Interviewer: The target is a bacterial type II toxin-antitoxin system RelE/ParE family toxin.

Target sequence: MPVIPMTVLFFKTDSGSEPVKEWLKEFQPIDKKALGEDIRTVQIGWPLGMPLVRKMDTNLWEIRINISSGIARIFFTVDDNTMLLLHGFVKKSQSTPKPNLALAKQRLKQSRRS

Starting nanobody, numbered sequentially: EVQLVESGGGLVQPGGSLRLSCAASGFTISDTQTSWVRQAPGKGLEWIGRIEFKGSTTYNPSLKSLVTISRDNSKNTLYLQMNSLRAEDTATYYCATPLNSDLFDPLIVYWGQGTTVTVSS

A model of the two together, with the target as the first chain:
């Protein structure tokens, strides 16, 4: 019997906003489709690694998705069959800028306290 | 009604080749992505790869040299070609498709019943 696919949740700030969810809503339809397809692949096939997912730290992973304007990078954590999306950004290079990684780590720590 | 039906499994000798089929009905296979996934006896699921609506493929790196995913849109059918098969490739092979890419809707995944491949002398 296949395993039940993961559920996607979005990180919520103390004020109640969901920055990753709002960021995803800003993409054009073709890019939303590309983002959705790759996130669904991770939900179905977890655990998996490169080329789609890169491990960044303990309990922290990054999805790498080709879109029309570059490579979308989305940090996430997995707990109890839940894929919690922490932070996303678009970059044309292969490296992850340190401020984006730091923000993802901060949000990971916050999510574990709630 | 949405259905996926895998076929082509069976007994094959080590080093052999096999092509699996996944016949889709109730939706157009070229409008979405479809994955191949396998489960060896007593093991968890292992994602093999996928083909997306434009025909681009992505593979599990550990299996990339052994498998090829293709699609025949006129038959609404997905294929998995496997070569140089080994005993550890013994598994039930499934195709799976998420029919929605909208992340704000609940995920619905359709699975086939699977087809069993046994690699043995």
């Amino acid at each position: 019997m296949p395993v039940i696919p993961m559920t996607v949740l979005f990180f919520k700030t103390d004020s109640g906003s969901e920055p990753v969810k709002e960021w995803l809503k800003e993409f054009q339809p073709i890019d939303k489709k590309a983002l959705g397809e790759d996130i669904r692949t991770v939900q179905i096939g977890w655990p998996l690694g490169m080329p789609l997912v890169r491990k960044m730290d303990t309990n922290l992973w990054e999805i790498r998705i080709n879109i029309s304007s570059g490579i979308a990078r989305i940090f996430f954590t997995v707990d109890d069959n839940t894929m919690l999306l922490l932070h996303g950004f678009v970059k044309k290079s292969q490296s992850t800028p340190k401020p984006n990684l730091a923000l993802a780590k901060q949000r990971l720590k916050q999510s574990r306290r709630s | 009604e949405v259905q996926l039906v895998e076929s082509g499994g069976g007994l094959v000798q080590p080093g052999g080749s096999l092509r699996l089929s996944c016949a889709a009905s109730g939706f157009t296979i070229s409008d979405t992505q479809t994955s191949w996934v396998r489960q060896a006896p007593g093991k968890g699921l292992e994602w093999i790869g996928r083909i997306e609506f434009k025909g681009s493929t992505t593979y599990n790196p550990s299996l990339k040299s052994l498998v090829t995913i293709s699609r025949d849109n006129s038959k609404n059918t997905l294929y998995l070609q496997m070569n140089s098969l080994r005993a550890e490739d013994t598994a039930t092979y499934y195709c799976a498709t998420p029919l929605n890419s909208d992340l704000f809707d609940p995920l619905i995944v359709y699975w086939g019943q699977g087809t069993t491949v046994t690699v043995s002398s």

Designer: All structures and outcomes here are computed predictions, with no experiment to confirm them.

Interviewer: What does N100F do to the binder?

Designer: N100, in CDR3, hydrogen-bonds through its backbone to target R40. The design ranks far lower than the start, which stays the parent. No reliable pose is predicted, so I can only infer that the ring disturbs the loop.

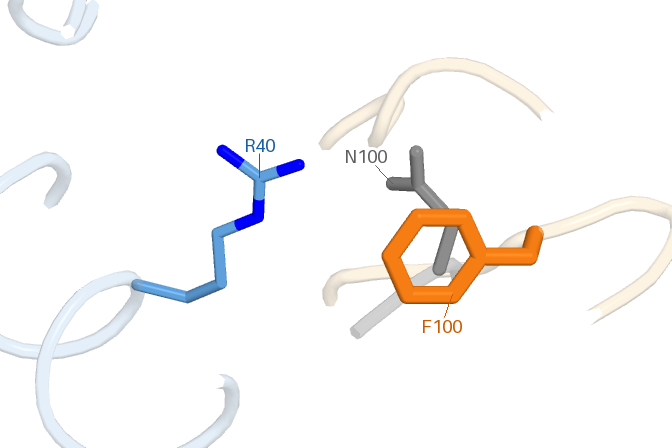
N100F overlaid on the parent's pose near target R40, with the old side chain gray, the new one orange and the target blue. These views use one predicted model apiece and draw its polar contacts as dashes; only those that persist from model to model count as bonds in the text.

Interviewer: And K54R, in CDR2?

Designer: K54 has no steady partner on the target. Arginine comes out ahead in the prediction and is carried forward. It hydrogen-bonds to the backbone of target N66, probably helped by its longer reach and extra donors. Binder F53 also gains contact with target A34, and binder T58 with target L52.

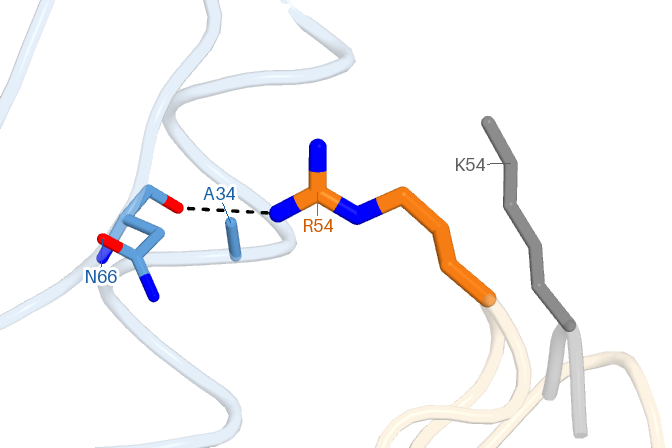
K54R with target A34 and N66.

Interviewer: What about Q33A, T58I and L103V together?

Designer: Q33, in CDR1, hydrogen-bonds to target E37 and T41. T58, in CDR2, rests on target L52, and L103, in CDR3, on target G36, I39 and R40. This design ranks higher and becomes the parent. A33 still touches target E37, I58 covers both target P51 and L52, and V103 keeps leucine's partners. Binder F104 gains target L24, while binder R50 loses its hydrogen bond to target T41. Better nonpolar fit may outweigh the lost bonds, but no single edit can be credited.

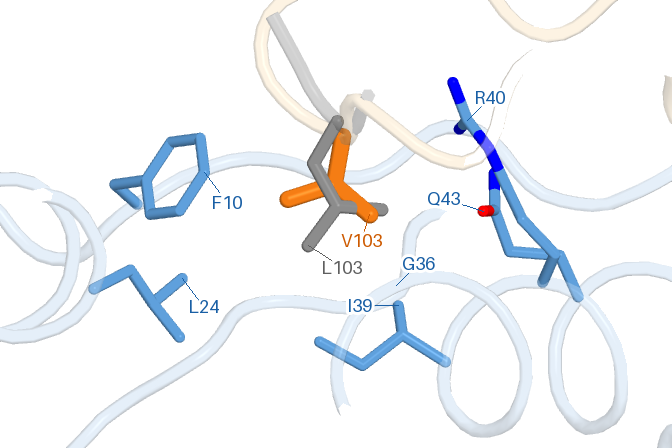
L103V among target F10, L24, G36, I39, R40 and Q43.

Interviewer: How does F53Y fare?

Designer: F53, in CDR2, lies against target I30, K33, A34 and E37. Tyrosine ranks lower. Of those partners it keeps only I30 and K33, and binder R54 loses its bond to target N66. The added hydroxyl probably shifts the ring off a close-fitting helix surface.

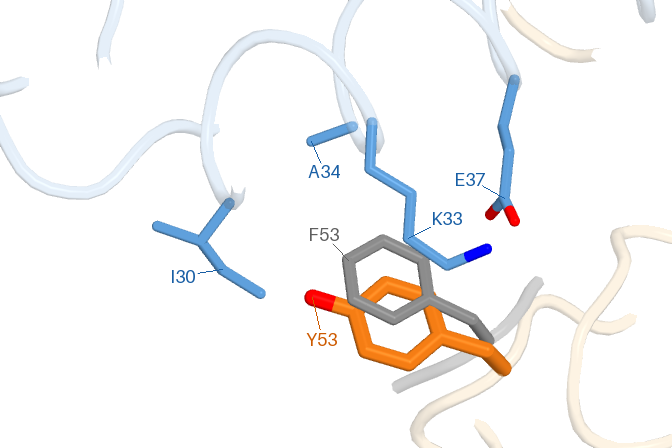
F53Y with target I30, K33, A34 and E37.

Interviewer: What happens with T32H?

Designer: T32, in CDR1, only grazes target E37. The design comes out ahead and is the new parent. Histidine touches that glutamate just as lightly, while binder W111 gains target M1 and binder L107 loses target Q43. These contacts don't explain the gain.

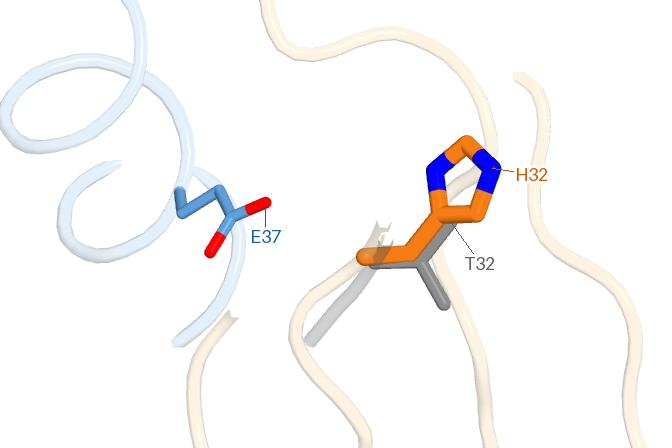
T32H beside target E37.

Interviewer: Suppose R50H, F53Q and V103W are combined?

Designer: R50, in CDR2, forms a salt bridge with target D38 and touches target T41. F53 and V103 lie along the target helix between I30 and R40. The design falls far behind, with no dependable pose. Removing a charge and an aromatic ring while adding bulk could all contribute.

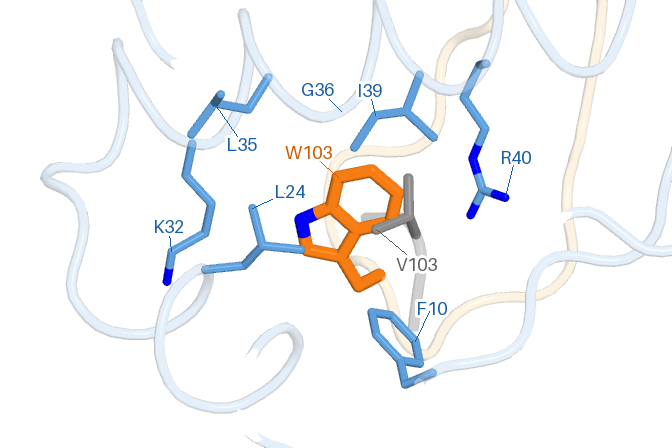
V103W with target F10, L24, G36, I39 and R40.

Interviewer: What about L107W, in CDR3?

Designer: L107 sits against target P5 and R40. Tryptophan ranks far lower. It adds target Q43 and I44, but binder P61, S101 and V103 each lose a contact. The large ring seems to make room for itself at the expense of the wider interface.

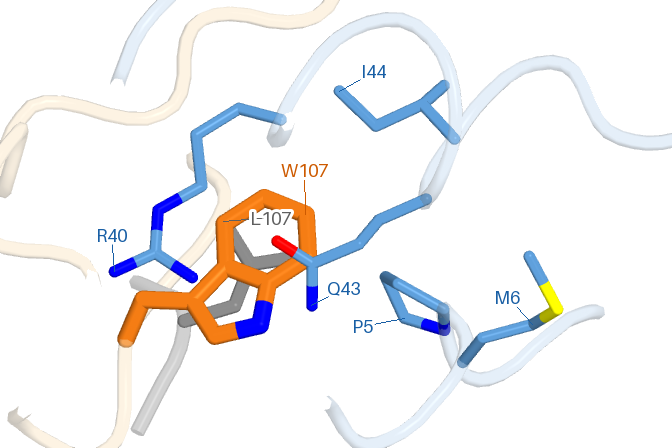
L107W among target P5, M6, R40, Q43 and I44.

Interviewer: And L107D at the same position?

Designer: Against the parent's leucine, on target P5 and R40, aspartate comes out behind. It forms a salt bridge with target R40 but leaves P5, and binder V103 loses target G36 and R40. The charge pair apparently cannot replace nonpolar packing.

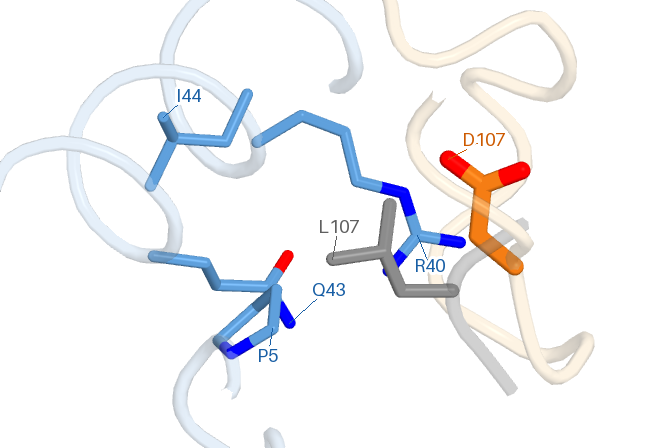
L107D with target P5, R40, Q43 and I44.

Interviewer: What does P106Y do?

Designer: P106, in CDR3, only brushes target R40. The design ranks far lower. Tyrosine adds no contact, binder V103 loses target G36 and R40, and binder R54 loses target N66. Proline restricts the backbone, so it may be holding the loop in shape.

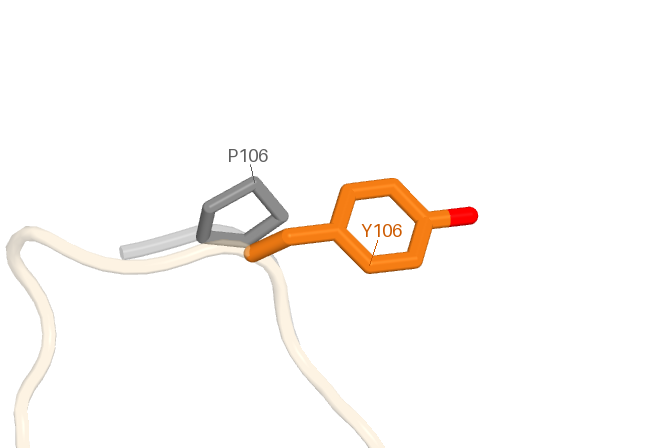
P106Y, with no target residue close enough to draw.

Interviewer: How about I58L?

Designer: I58 covers target P51 and L52. Leucine ranks about level, so the parent stays. It meets the same residues, suggesting that this nonpolar patch accepts either branching pattern.

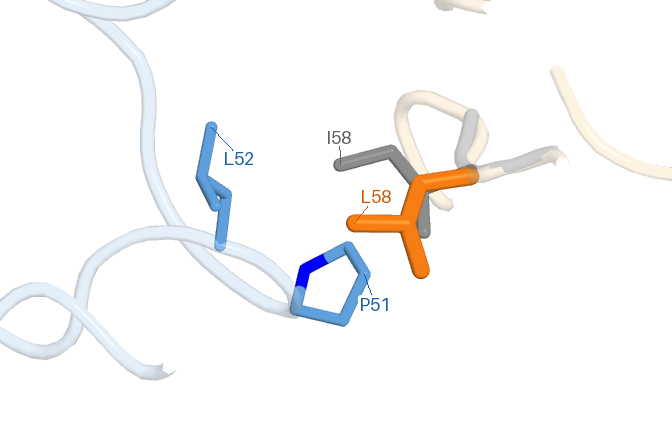
I58L with target P51 and L52.

Interviewer: And N100Q?

Designer: N100 makes its backbone hydrogen bond to target R40. Glutamine comes out behind in the prediction, and that bond dwindles to a light touch. Since both side chains are amides, the shorter asparagine may be better at supporting the local backbone shape.

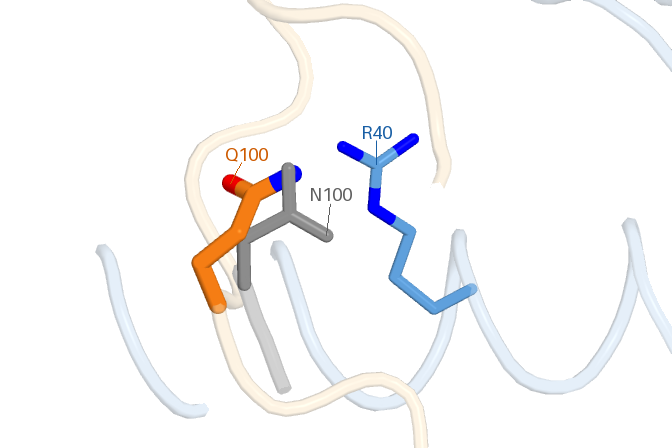
N100Q beside target R40.

Interviewer: What comes of S35H, in CDR1?

Designer: S35 scarcely reaches target T41. Histidine ranks lower. It presses against target T41 and I44, while binder framework residues Y94 and W111 lose target P2 and M1, respectively. Extra bulk here may nudge the framework away from the target's N-terminus.

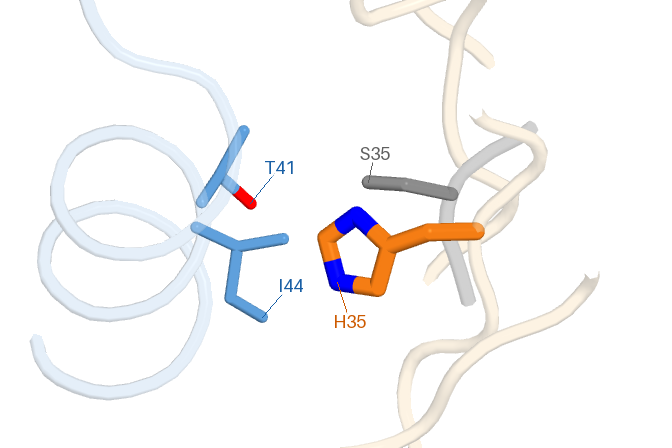
S35H with target T41 and I44.

Interviewer: How do A33K, R50H and R54H do as a set?

Designer: A33 touches target E37, R50 pairs with target D38, and R54 bonds to target N66. The design comes out far behind. The new lysine takes over the salt bridge, but H50 only skims target T41 and H54 has no steady partner. Binder F53 also loses target I30 and A34. Histidine is probably too short and too weakly charged to replace these arginines, though the lysine may share the blame.

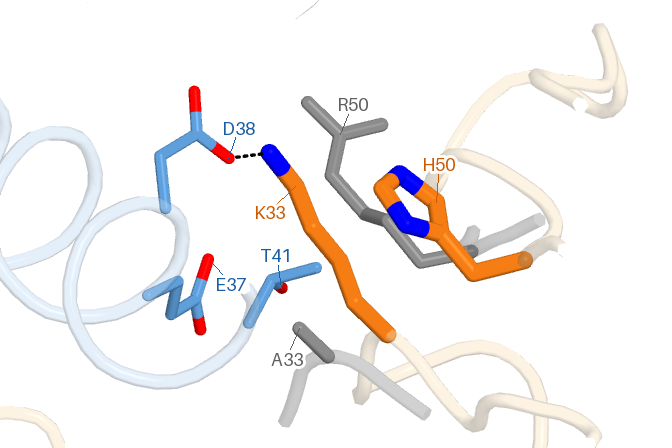
A33K and R50H with target E37, D38 and T41.

Interviewer: What about Y59R, in CDR2?

Designer: Y59 lightly touches target M50 and P51. The ranking is essentially unchanged, and the parent is kept. Arginine only grazes target P51, so this position seems peripheral.

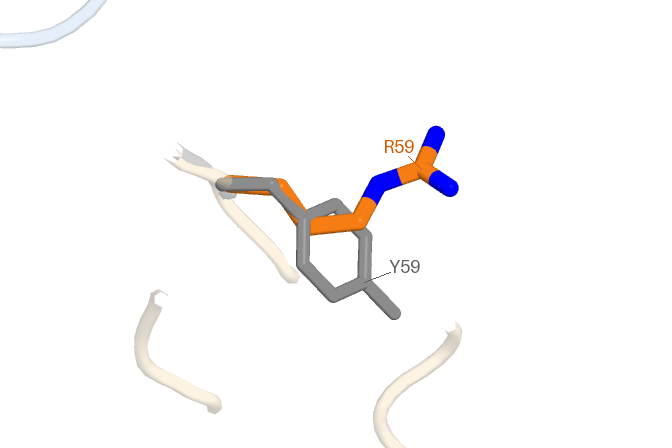
Y59R, with no target residue near enough to show.

Interviewer: And I58V with N100D and P106Q?

Designer: I58 lies on target P51 and L52, while N100 bonds to target R40 and P106 brushes it. This design ranks far lower. D100 forms a salt bridge with target R40 and Q106 bonds to it through the backbone, but V58 retains only a faint touch on target P51. Lost packing or a reshaped CDR3 could outweigh the new polar contacts.

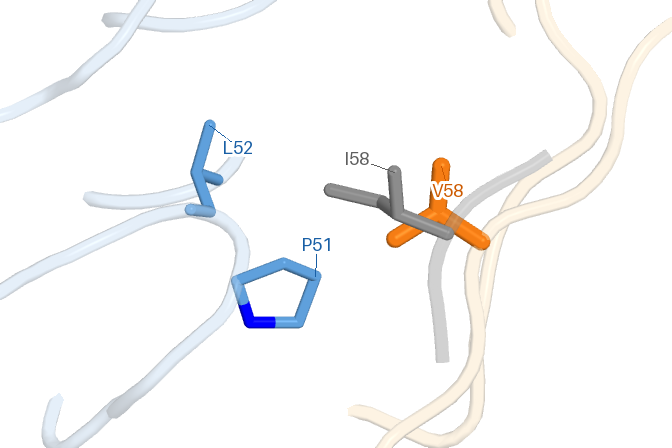
I58V with target P51 and L52.

Interviewer: What happens with E52N, P98F and D105E?

Designer: E52, in CDR2, sits near the like charge of target E37. In CDR3, P98 rests on target R40 and I44, and the backbone of D105 bonds to target R40. The design comes out about even, so the parent stands. N52 removes the like-charge pairing, F98 trades target I44 for E37, and E105 keeps the bond. Binder V103 and W111 lose some packing, so gains and losses may cancel.

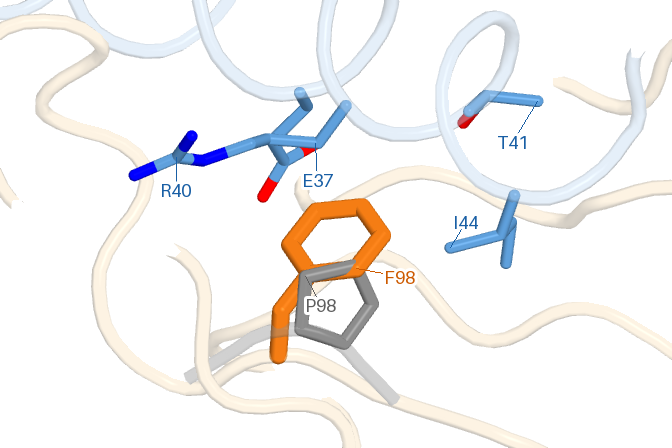
P98F among target E37, R40, T41 and I44.

Interviewer: How about A33N, F53Y and N100W?

Designer: A33 and F53 both meet target E37, with F53 extending along that helix, and N100 bonds to target R40. The design ranks far lower and has no trustworthy pose. F53Y ranks lower alone, as do other edits at binder position 100, so both positions are suspects. The effect of A33N is unresolved.

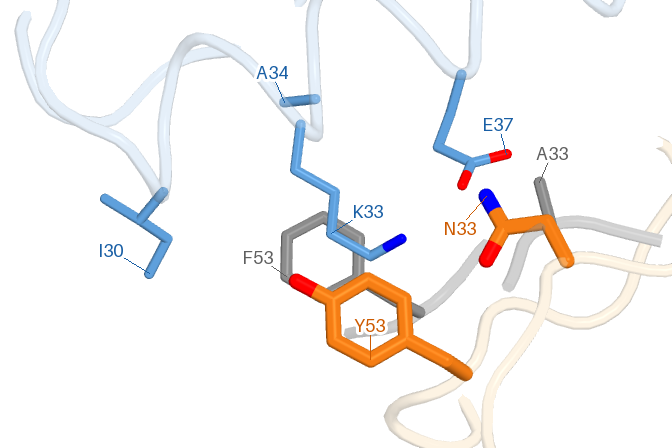
F53Y and A33N with target I30, K33, A34 and E37.

Interviewer: What does V103W do by itself?

Designer: V103 nestles against target G36, I39 and R40. Tryptophan comes out far behind. It reaches target F10 and L24, but binder S101 loses target G36 and binder W111 loses target M1. The ring may be too large for the loop to sit as it does in the parent.

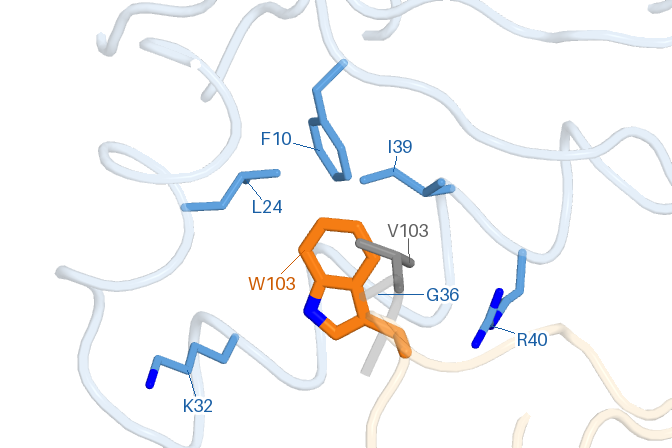
V103W among target F10, L24, K32, G36, I39 and R40.

Interviewer: And F53Y, P98Q and V103Y together?

Designer: F53 covers target I30, K33, A34 and E37, P98 meets target R40 and I44, and V103 meets target G36, I39 and R40. The design ranks far lower, and its placement is too uncertain to read. Crowding at binder position 103 would fit the tryptophan result, but the edits can't be separated.

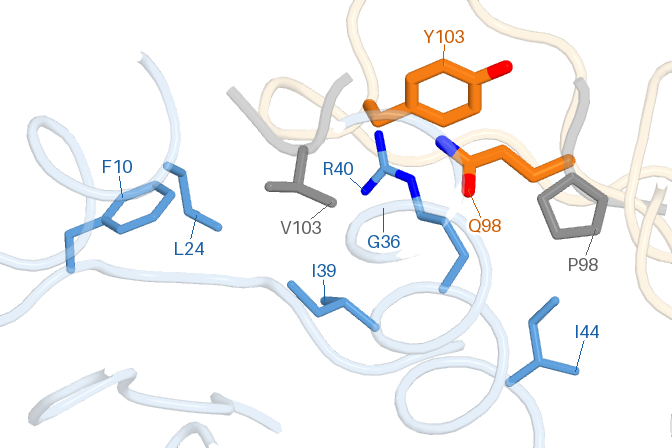
V103Y and P98Q overlaid on the parent's pose, with target F10, L24, G36, I39, R40 and I44.

Interviewer: Which design is best overall?

Designer: The one carrying T32H, Q33A, K54R, T58I and L103V. It ranks far higher than the start, and its interface is predicted with confidence.

Its sequence: EVQLVESGGGLVQPGGSLRLSCAASGFTISDHATSWVRQAPGKGLEWIGRIEFRGSTIYNPSLKSLVTISRDNSKNTLYLQMNSLRAEDTATYYCATPLNSDVFDPLIVYWGQGTTVTVSS

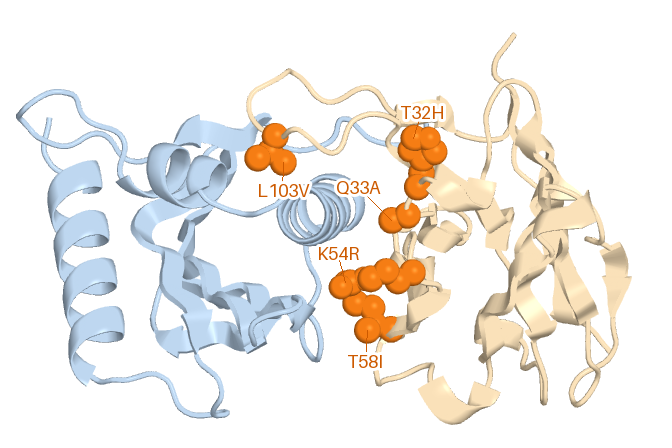
The whole final complex, with the target pale blue, the binder pale orange and side chains that differ from the start as orange spheres.

Interviewer: So what does this target want from a binder?

Designer: The predictions favor a close fit along the target's helical stretch from I30 to G45. Target R40 is central, held by the backbones of binder N100, D102 and D105. Keeping binder N100 and P106 is favored, probably for loop shape, along with modest aliphatic side chains at 103 and 107. Binder F104 covers target F10, K21, L24 and K25, and framework L45, W47 and W111 add nonpolar packing, though no edit tests these four.

In CDR2, the predictions favor R50 for target D38, phenylalanine at 53, arginine at 54 to reach target N66, and isoleucine or leucine at 58 for target P51 and L52. In CDR1, they favor histidine at 32 and serine at 35, with alanine at 33 supported only as part of a combination. They disfavor large rings at binder positions 100, 103, 106 and 107, a hydroxyl on the ring at 53, and new contacts or salt bridges that come at the cost of existing packing.